# Designing a minibinder for a Selenomonas RHS repeat protein

A site made mostly of β-strands poses an awkward chemical problem. Its side chains stand in rows, with hydrocarbon close beside polar and charged groups, and a binder must cover the former without stranding the latter away from water. Here the site belonged to an RHS repeat protein from Selenomonas, and the binder had 94 residues.

Target sequence: MLLSYRYDELGRKISQTDITGRQVNNRFDKSNQLVDICNEFDQSIVSFARDADGAIQKITHANGMWQDIAYDADKNIVSLTVATPDKILAQNTYRYDGNGQRIEKNELTGHNTTL

Starting binder: DSSFSKLLFPVELFQVGGLQVLLNVFADDNGESYVLLLIDGKPHLDRVVELLDVKPPYIDEDGNFRIDARFRVEGYDVHIWVDEDGELRLDIDR

Here is the predicted structure of the unmutated complex.
Amino acid sequence: MLLSYRYDELGRKISQTDITGRQVNNRFDKSNQLVDICNEFDQSIVSFARDADGAIQKITHANGMWQDIAYDADKNIVSLTVATPDKILAQNTYRYDGNGQRIEKNELTGHNTTL
Amino acid sequence: DSSFSKLLFPVELFQVGGLQVLLNVFADDNGESYVLLLIDGKPHLDRVVELLDVKPPYIDEDGNFRIDARFRVEGYDVHIWVDEDGELRLDIDR
């Protein structure tokens, strides 16, 4: 597949165009962090909300599907929720040892838990 | 409301060489497929035209999610597969 990329003066990818001519455009906030990826009609494909440390806390798809991400103090991901407006699709927690190695994944925190 | 994009397979978090990698493979309402890859918190997205040309992911007889696919996302070569223990694995290379 042939792709064409455009970059800004900071070296960040601002758009890409595939062989079919369809375009994906990146939008950045005032701190130059990626916050939105749009199609050629400026309609959002996916967007990102960040916490005070700049870590991605929420991913939202244009259709309303979303993911919430929580972190521990070492910035390991300890929780991932995937949901639509109608239901939770996945709810996972993770534990790590003192070296940051993942040692546990728990699916669906209700533990009725019949994932 | 049925307007949301369908996931092509579950959203998954990997730990690869000390990096946390979050993978989304999804389709929009127009049937366009995308791969979103968060590598250590940095998002990368490309359209996926070839992910579904080989074989779709499936649930095997033992209930294990199965995939073995290769694709490229923003210059990264990505290999995703299920290992013999049923764990979803990811390898990335630039």

All structures and binding outcomes were computed, and none was measured. Each round made one or more mutations in the running best, the most favorable binder up to that point.

## Round 1: Glu32Phe

Binder Glu32, in strand 3, lay against target Arg22 and formed a salt bridge with it. With Glu32Phe, the binder ended up with far worse predicted binding. No reliable placement on the target emerged. Phenylalanine cannot balance arginine's charge, which probably mattered.

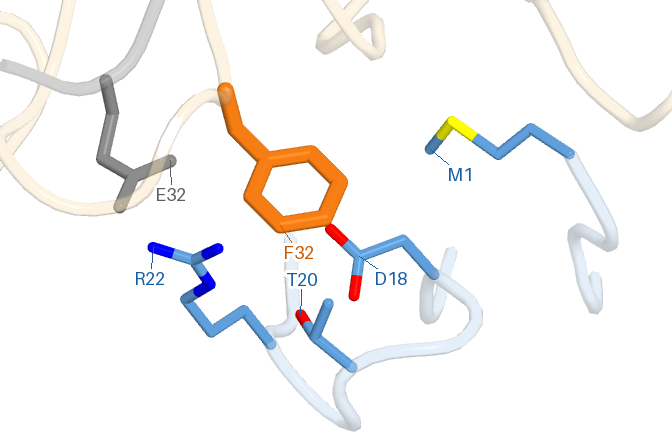
Glu32Phe overlaid on the earlier pose near target Asp18, Thr20 and Arg22, with the old side chain gray, the new one orange and target residues blue. Here and below, any dashes link polar atoms that lie close in one sampled model; some don't hold up in repeat predictions, and the text doesn't count them.

## Round 2: Leu38Ile, Gly41Tyr and Pro43Met

Binder Leu38 rested on target Ile59, Gly41 grazed target Ile56, and Pro43 nestled against target Leu34, Phe48 and Ile56. This variant's predicted affinity was far lower than that of the running best. The binder shifted, Ile38 made only glancing contacts, and Tyr41 and Met43 found no lasting partner. Hydrophobic character alone seemed insufficient here, though no single mutation could be blamed.

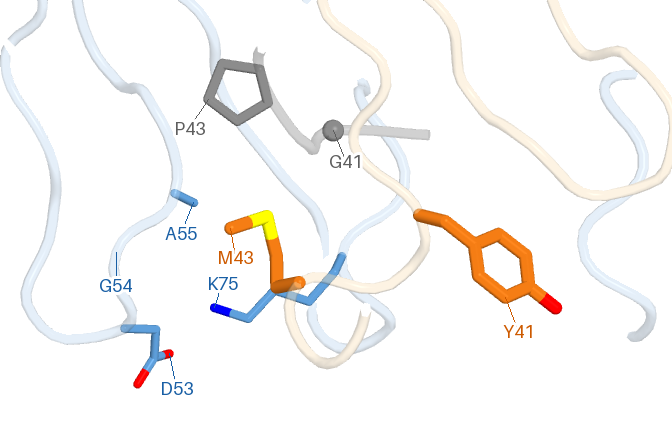
Pro43Met and Gly41Tyr, with the old binder overlaid on the new pose, near target Asp53, Gly54, Ala55 and Lys75.

## Round 3: Tyr34Asp

Binder Tyr34, in strand 3, leaned on target Ile45. The Tyr34Asp form was predicted to grip far less tightly. Its position was uncertain, but a short carboxylate presumably could not cover the isoleucine as a broad ring had.

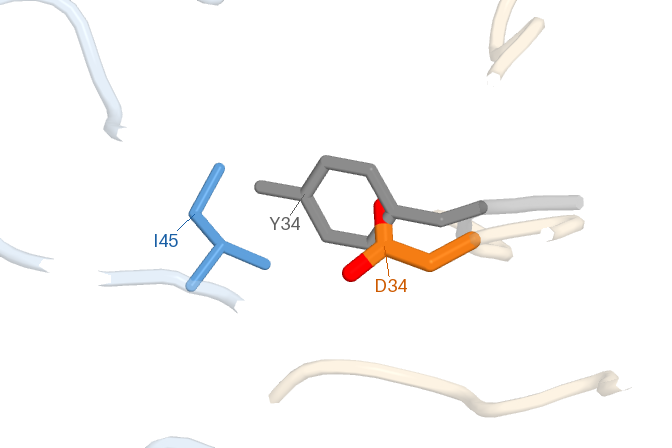
Tyr34Asp beside target Ile45.

## Round 4: Leu38Lys

Binder Leu38, also in strand 3, met the hydrocarbon of target Ile59. The modelled grip of the Leu38Lys variant loosened sharply, and no dependable complex was found. Burying lysine's charge among nonpolar groups would cost hydration with nothing to repay it, a likely explanation.

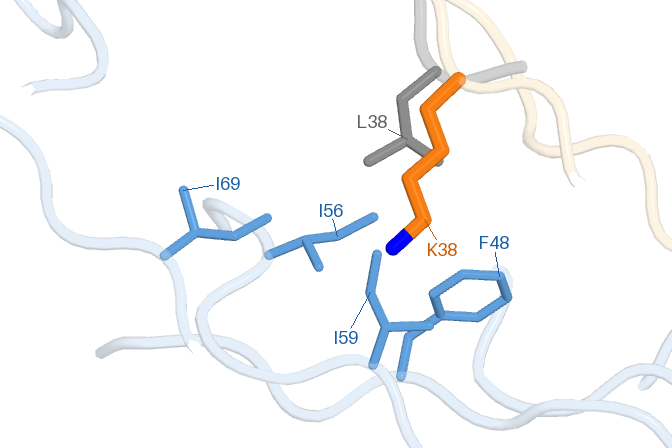
Leu38Lys overlaid on the earlier pose among target Phe48, Ile56, Ile59 and Ile69.

## Round 5: Asp29Asn

Binder Asp29 sat in a loop with no regular target partner. When the binder carried Asp29Asn, its predicted affinity rose, and it became the running best.

Asn29 only brushed target Ala62 and Asn63. Elsewhere, binder Gln15, Gln20 and Leu45 gained packing against target Arg102, Tyr96 and Ile45, respectively, while binder Gln20 left the side of target Ile77 and binder Glu74 lost its salt bridge to target Lys13. Removing a charge at the rim may have let the binder settle differently.

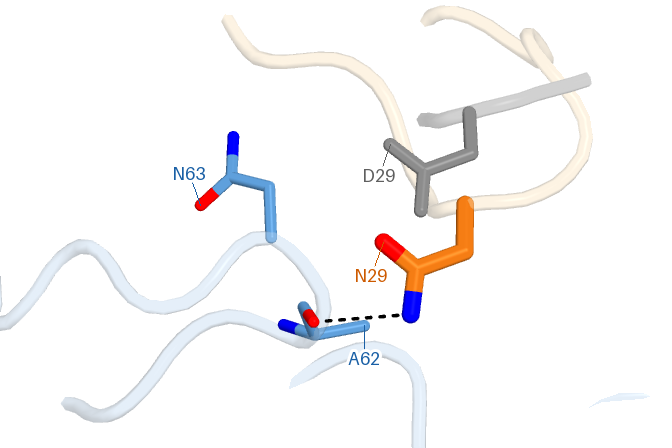
Asp29Asn near target Ala62 and Asn63.

## Round 6: Gln20Asn, Phe26Tyr and Pro43Val

Binder Gln20 hydrogen-bonded to target Asn76 and lay against target Tyr96. Binder Phe26 covered target Ile45 and His61, and Pro43 occupied the patch around target Phe48. With all three mutations, the binder ended up far worse in predicted binding and had no trustworthy placement. A shorter amide, an added hydroxyl and an opened proline ring each look modest, but their effects could not be separated.

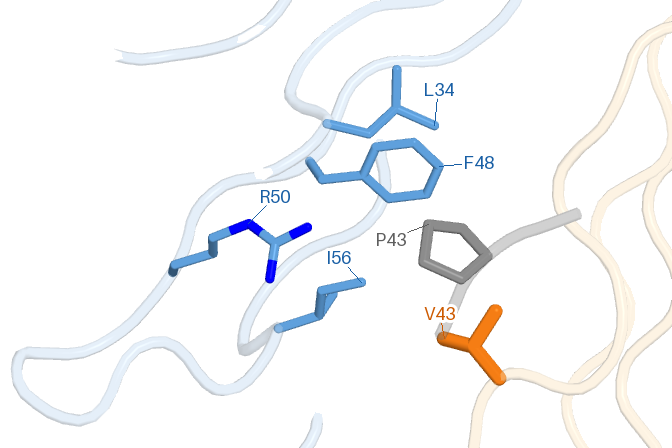
Pro43Val overlaid on the earlier pose near target Leu34, Phe48, Arg50 and Ile56.

## Round 7: Asn30Asp

Binder Asn30, a loop residue, lightly touched target Asn39 and Gln43. The Asn30Asp variant's predicted affinity was similar to that of the running best, and it was not kept. Asp30 skimmed target Arg22, and the bridge from binder Glu74 to target Lys13 returned. The position was probably too peripheral to matter much.

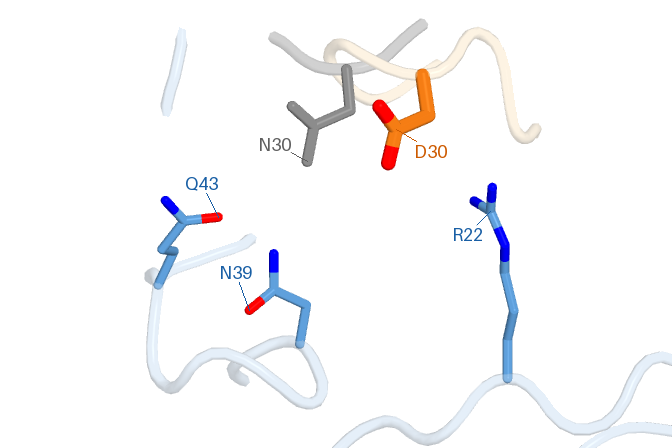
Asn30Asp near target Arg22, Asn39 and Gln43.

## Round 8: Gln20Met

Binder Gln20, in strand 2, still engaged target Asn76 and Tyr96. The Gln20Met form was predicted to grip about as tightly, and the running best stood. Met20 lost the hydrogen bond and only grazed target Tyr96. The bond may have been worth little, since an amide must give up bonds to water to make one.

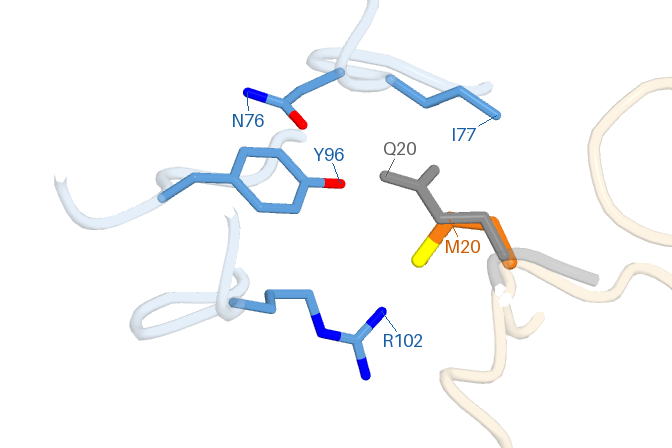
Gln20Met among target Asn76, Ile77, Tyr96 and Arg102.

## Round 9: Pro10Arg, Asn30Asp and Glu61Asp

Binder Pro10, in strand 1, and Glu61, in a loop, had no persistent target contacts, and Asn30 had only faint ones. The variant's modelled grip tightened, and all three mutations were carried forward.

None of the new residues held a contact. Instead, binder Phe9 gained packing with target His61, and binder Leu22 with target Ile69, while binder Gln20 lost its packing with target Tyr96. The benefit appeared indirect. Asn30Asp alone had been neutral, but the source of the gain remained unresolved.

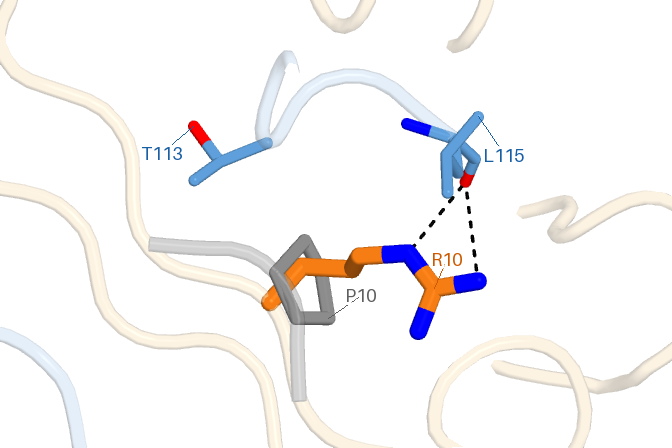
Pro10Arg near target Thr113 and Leu115.

## Round 10: Glu12Tyr

Binder Glu12, in strand 1, formed a salt bridge with target Lys105. When the binder carried Glu12Tyr, its predicted affinity fell steeply. Tyr12 had no stable partner, and binder Leu22 left target Ile69. Losing a carboxylate within reach of the lysine was the likely cause.

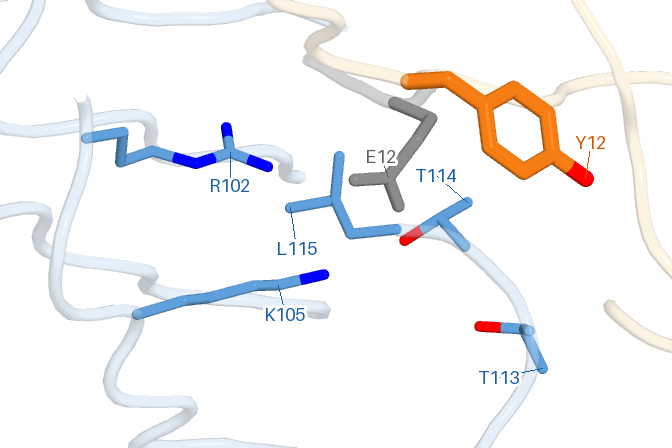
Glu12Tyr near target Arg102, Lys105 and Thr113.

## Round 11: Leu13Trp, Leu36Val and Glu87Gln

Binder Leu13 pressed against target Ile77 and Tyr94, with a backbone hydrogen bond to target Arg102. Binder Leu36 touched target Phe48 and Ile59, while Glu87 had no partner. So mutated, the binder ended up with far poorer predicted binding.

Trp13 kept leucine's contacts and added a hydrogen bond to target Tyr96, but Val36 lost target Ile59, Gln87 remained unengaged and the binder moved. Extra bulk at one position or lost reach at another could have been responsible.

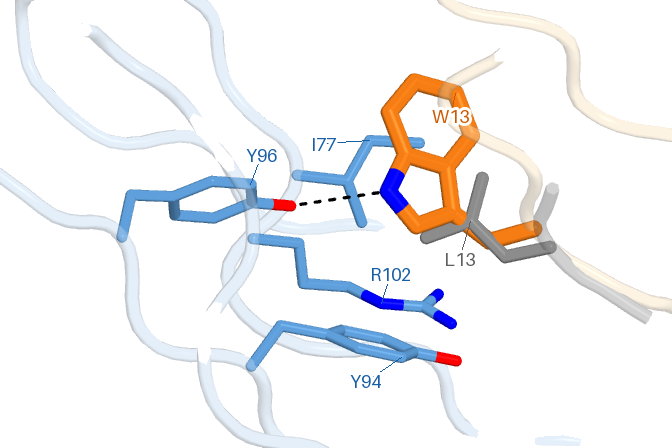
Leu13Trp among target Ile77, Tyr94, Tyr96 and Arg102.

## Round 12: Tyr34Ile

Binder Tyr34 still covered target Ile45. The Tyr34Ile variant's predicted affinity was far below that of the running best. Ile34 scarcely reached that partner, the binder slid, and binder Asn24 lost its hydrogen bond to target His61. With both aspartate and isoleucine faring badly, the ring's reach and breadth seemed to count for more than hydrophobicity alone.

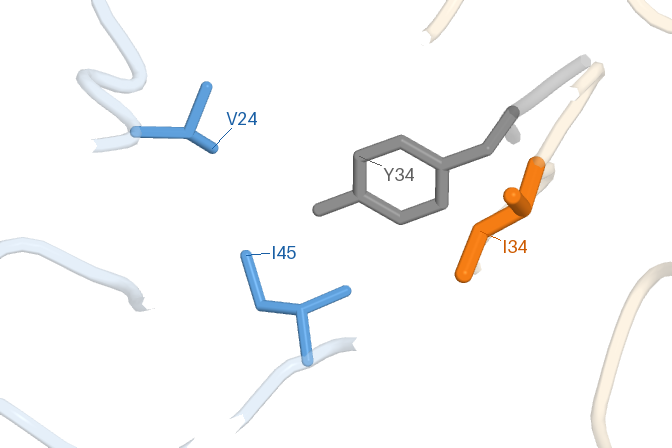
Tyr34Ile near target Val24 and Ile45.

## Round 13: Phe26Asp

Binder Phe26, in strand 2, spanned target Ile45 and His61. The Phe26Asp form was predicted to grip far less tightly and could not be placed with confidence. The mutation probably removed a large packing surface while bringing charge up against hydrocarbon.

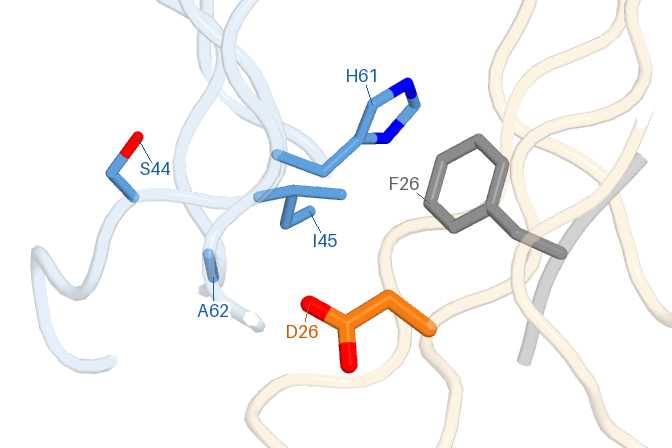
Phe26Asp overlaid on the earlier pose near target Ser44, Ile45, His61 and Ala62.

## Round 14: Phe9Asn, Leu36Glu and Leu45Phe

Binder Phe9 lay on target His61 and Met65, and Leu36 on target Phe48 and Ile59. Binder Leu45 fitted against target Val24, Ile37 and Ile45, its backbone bonding to target Gln16. The variant's modelled grip loosened greatly, leaving no credible arrangement. Two nonpolar contacts had turned polar and a third had grown bulkier, and any of these might have been costly.

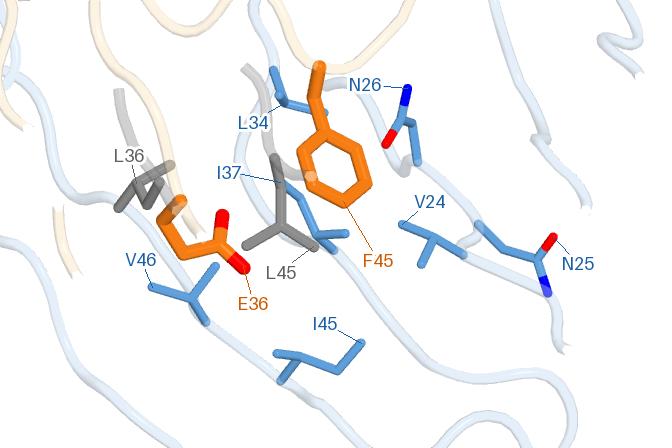
Leu45Phe and Leu36Glu overlaid on the earlier pose near target Val24, Leu34, Ile37, Ile45 and Val46.

## Round 15: Asp46His, Leu51Glu and Gly86Ile

Binder Asp46 just brushed target Gln16, while Leu51 and Gly86 made no sustained contact. When the binder carried these mutations, its predicted affinity fell a long way. His46 grazed target Leu3 and Gln16, the other two stayed unengaged, and the binder shifted, breaking its Glu12 bridge to target Lys105. The local contacts did not explain this, though replacing a glycine might have strained the fold.

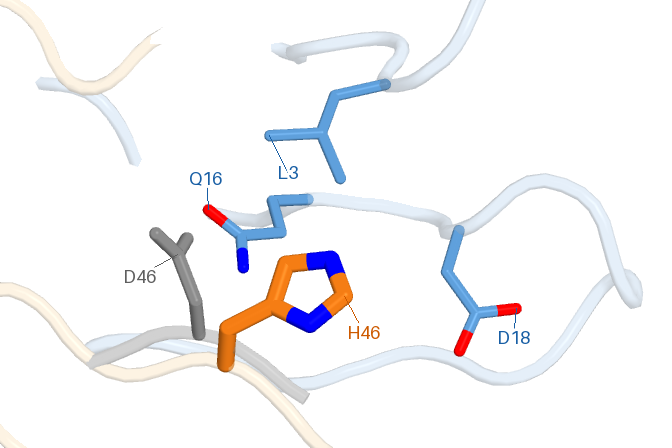
Asp46His near target Leu3, Gln16 and Asp18.

## Round 16: Glu32Phe

This mutation recurred in the updated binder, where Glu32 still paired with target Arg22. The binder again ended up with far worse predicted binding. This time Phe32 settled on target Val24 and Ile45, but the binder was displaced and its Asn24 lost target His61. New nonpolar contacts apparently could not replace the charge pair.

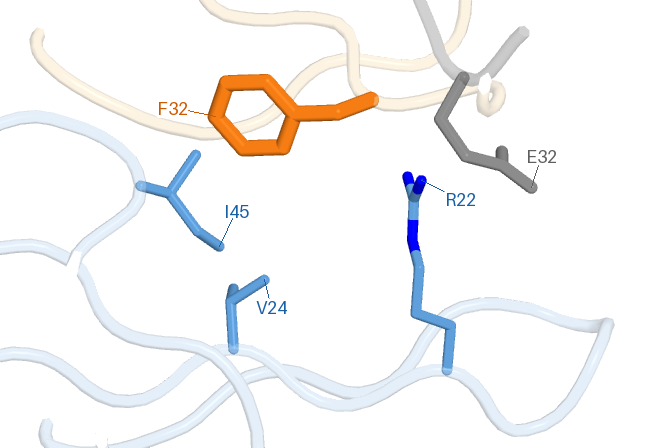
Glu32Phe near target Arg22, Val24 and Ile45.

## Round 17: Phe26Leu, Glu74Pro and Gly86Phe

Binder Phe26 touched target Ile45 and His61, Glu74 paired with target Lys13, and Gly86 had no partner. The variant's predicted affinity was much lower than that of the running best. In a shifted complex, Leu26 retained only target His61, and neither Pro74 nor Phe86 held a contact. Reduced packing, the lost bridge or a disturbed fold could each have contributed.

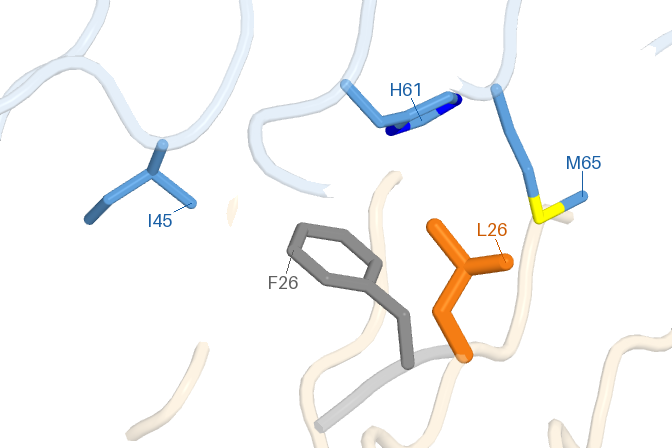
Phe26Leu near target Ile45, His61 and Met65.

## Round 18: Glu12Asp

Binder Glu12 still formed its bridge to target Lys105. The Glu12Asp form was predicted to grip less tightly, though the loss was smaller than with tyrosine. Asp12 made no steady contact. It kept the charge but was one methylene shorter, suggesting that this position needed length as well.

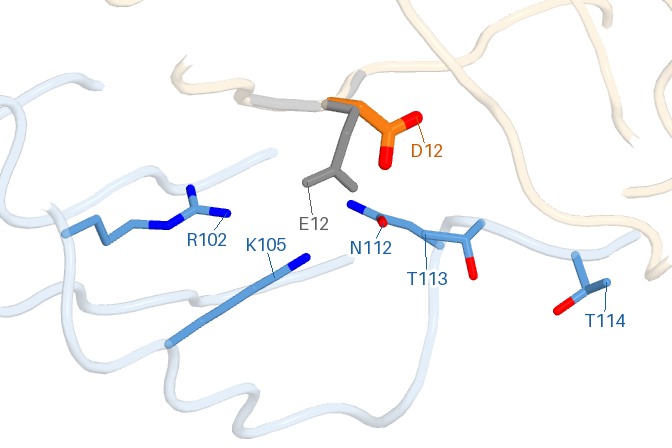
Glu12Asp near target Arg102, Lys105 and Asn112.

## Round 19: Leu22Ser

Binder Leu22, in strand 2, rested against target Ile69 and Leu80. The modelled grip of the Leu22Ser variant loosened drastically, with no convincing placement. Small, polar serine would probably leave those hydrocarbons uncovered.

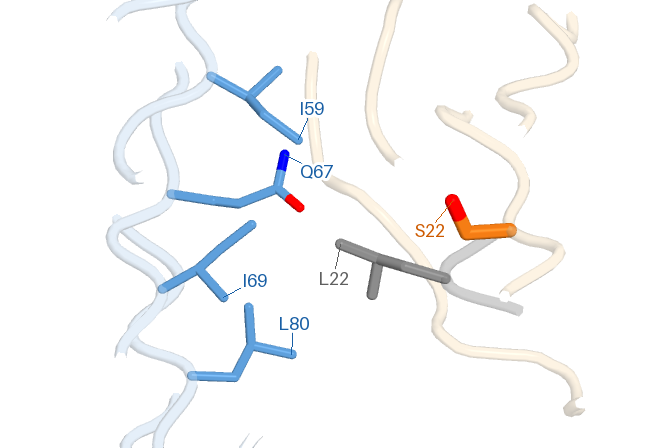
Leu22Ser overlaid on the earlier pose among target Ile59, Gln67, Ile69 and Leu80.

## The best design and what the target favored

The best design came from round 9 and carried Pro10Arg, Asp29Asn, Asn30Asp and Glu61Asp. Its interface was modelled with confidence, and its predicted binding was far better than at the start, although none of these four residues made a firm target contact.

Final binder: DSSFSKLLFRVELFQVGGLQVLLNVFADNDGESYVLLLIDGKPHLDRVVELLDVKPPYIDDDGNFRIDARFRVEGYDVHIWVDEDGELRLDIDR

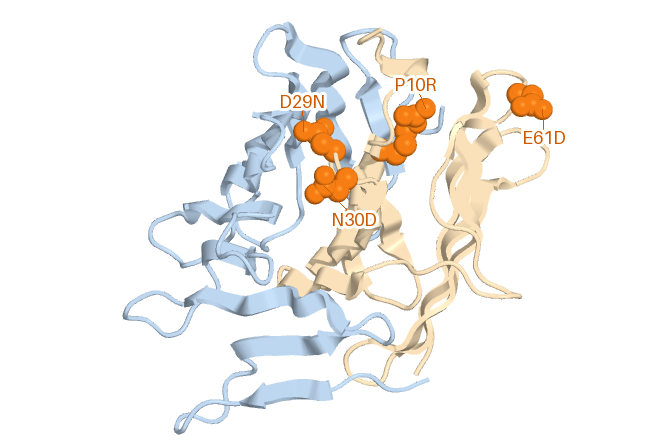
The whole final complex, with the target pale blue, the binder pale orange and the side chains that differ from the start as orange spheres.

The predictions favored a well-fitted nonpolar face. Single mutations supported leucine at binder positions 22 and 38, facing target Ile69 and Leu80 and target Ile56 and Ile59, respectively. They also supported rings at binder positions 26 and 34, over target Ile45. Binder Phe9, Leu13, Leu36, Pro43 and Leu45 extended this face, but were changed only in combinations, so their individual needs were less certain.

Among polar contacts, the predictions favored glutamate at binder position 12 for target Lys105 and at position 32 for target Arg22. Binder Gln15, Asn24 and Arg47 supplied further polar links that went untested, whereas position 20 tolerated methionine.

The changes to avoid, on this computed evidence, were putting charge into the nonpolar face, shrinking its side chains, and removing or shortening those glutamates. Gains came from leaving these contacts in place and adjusting positions at or beyond the rim, though not every change there was harmless.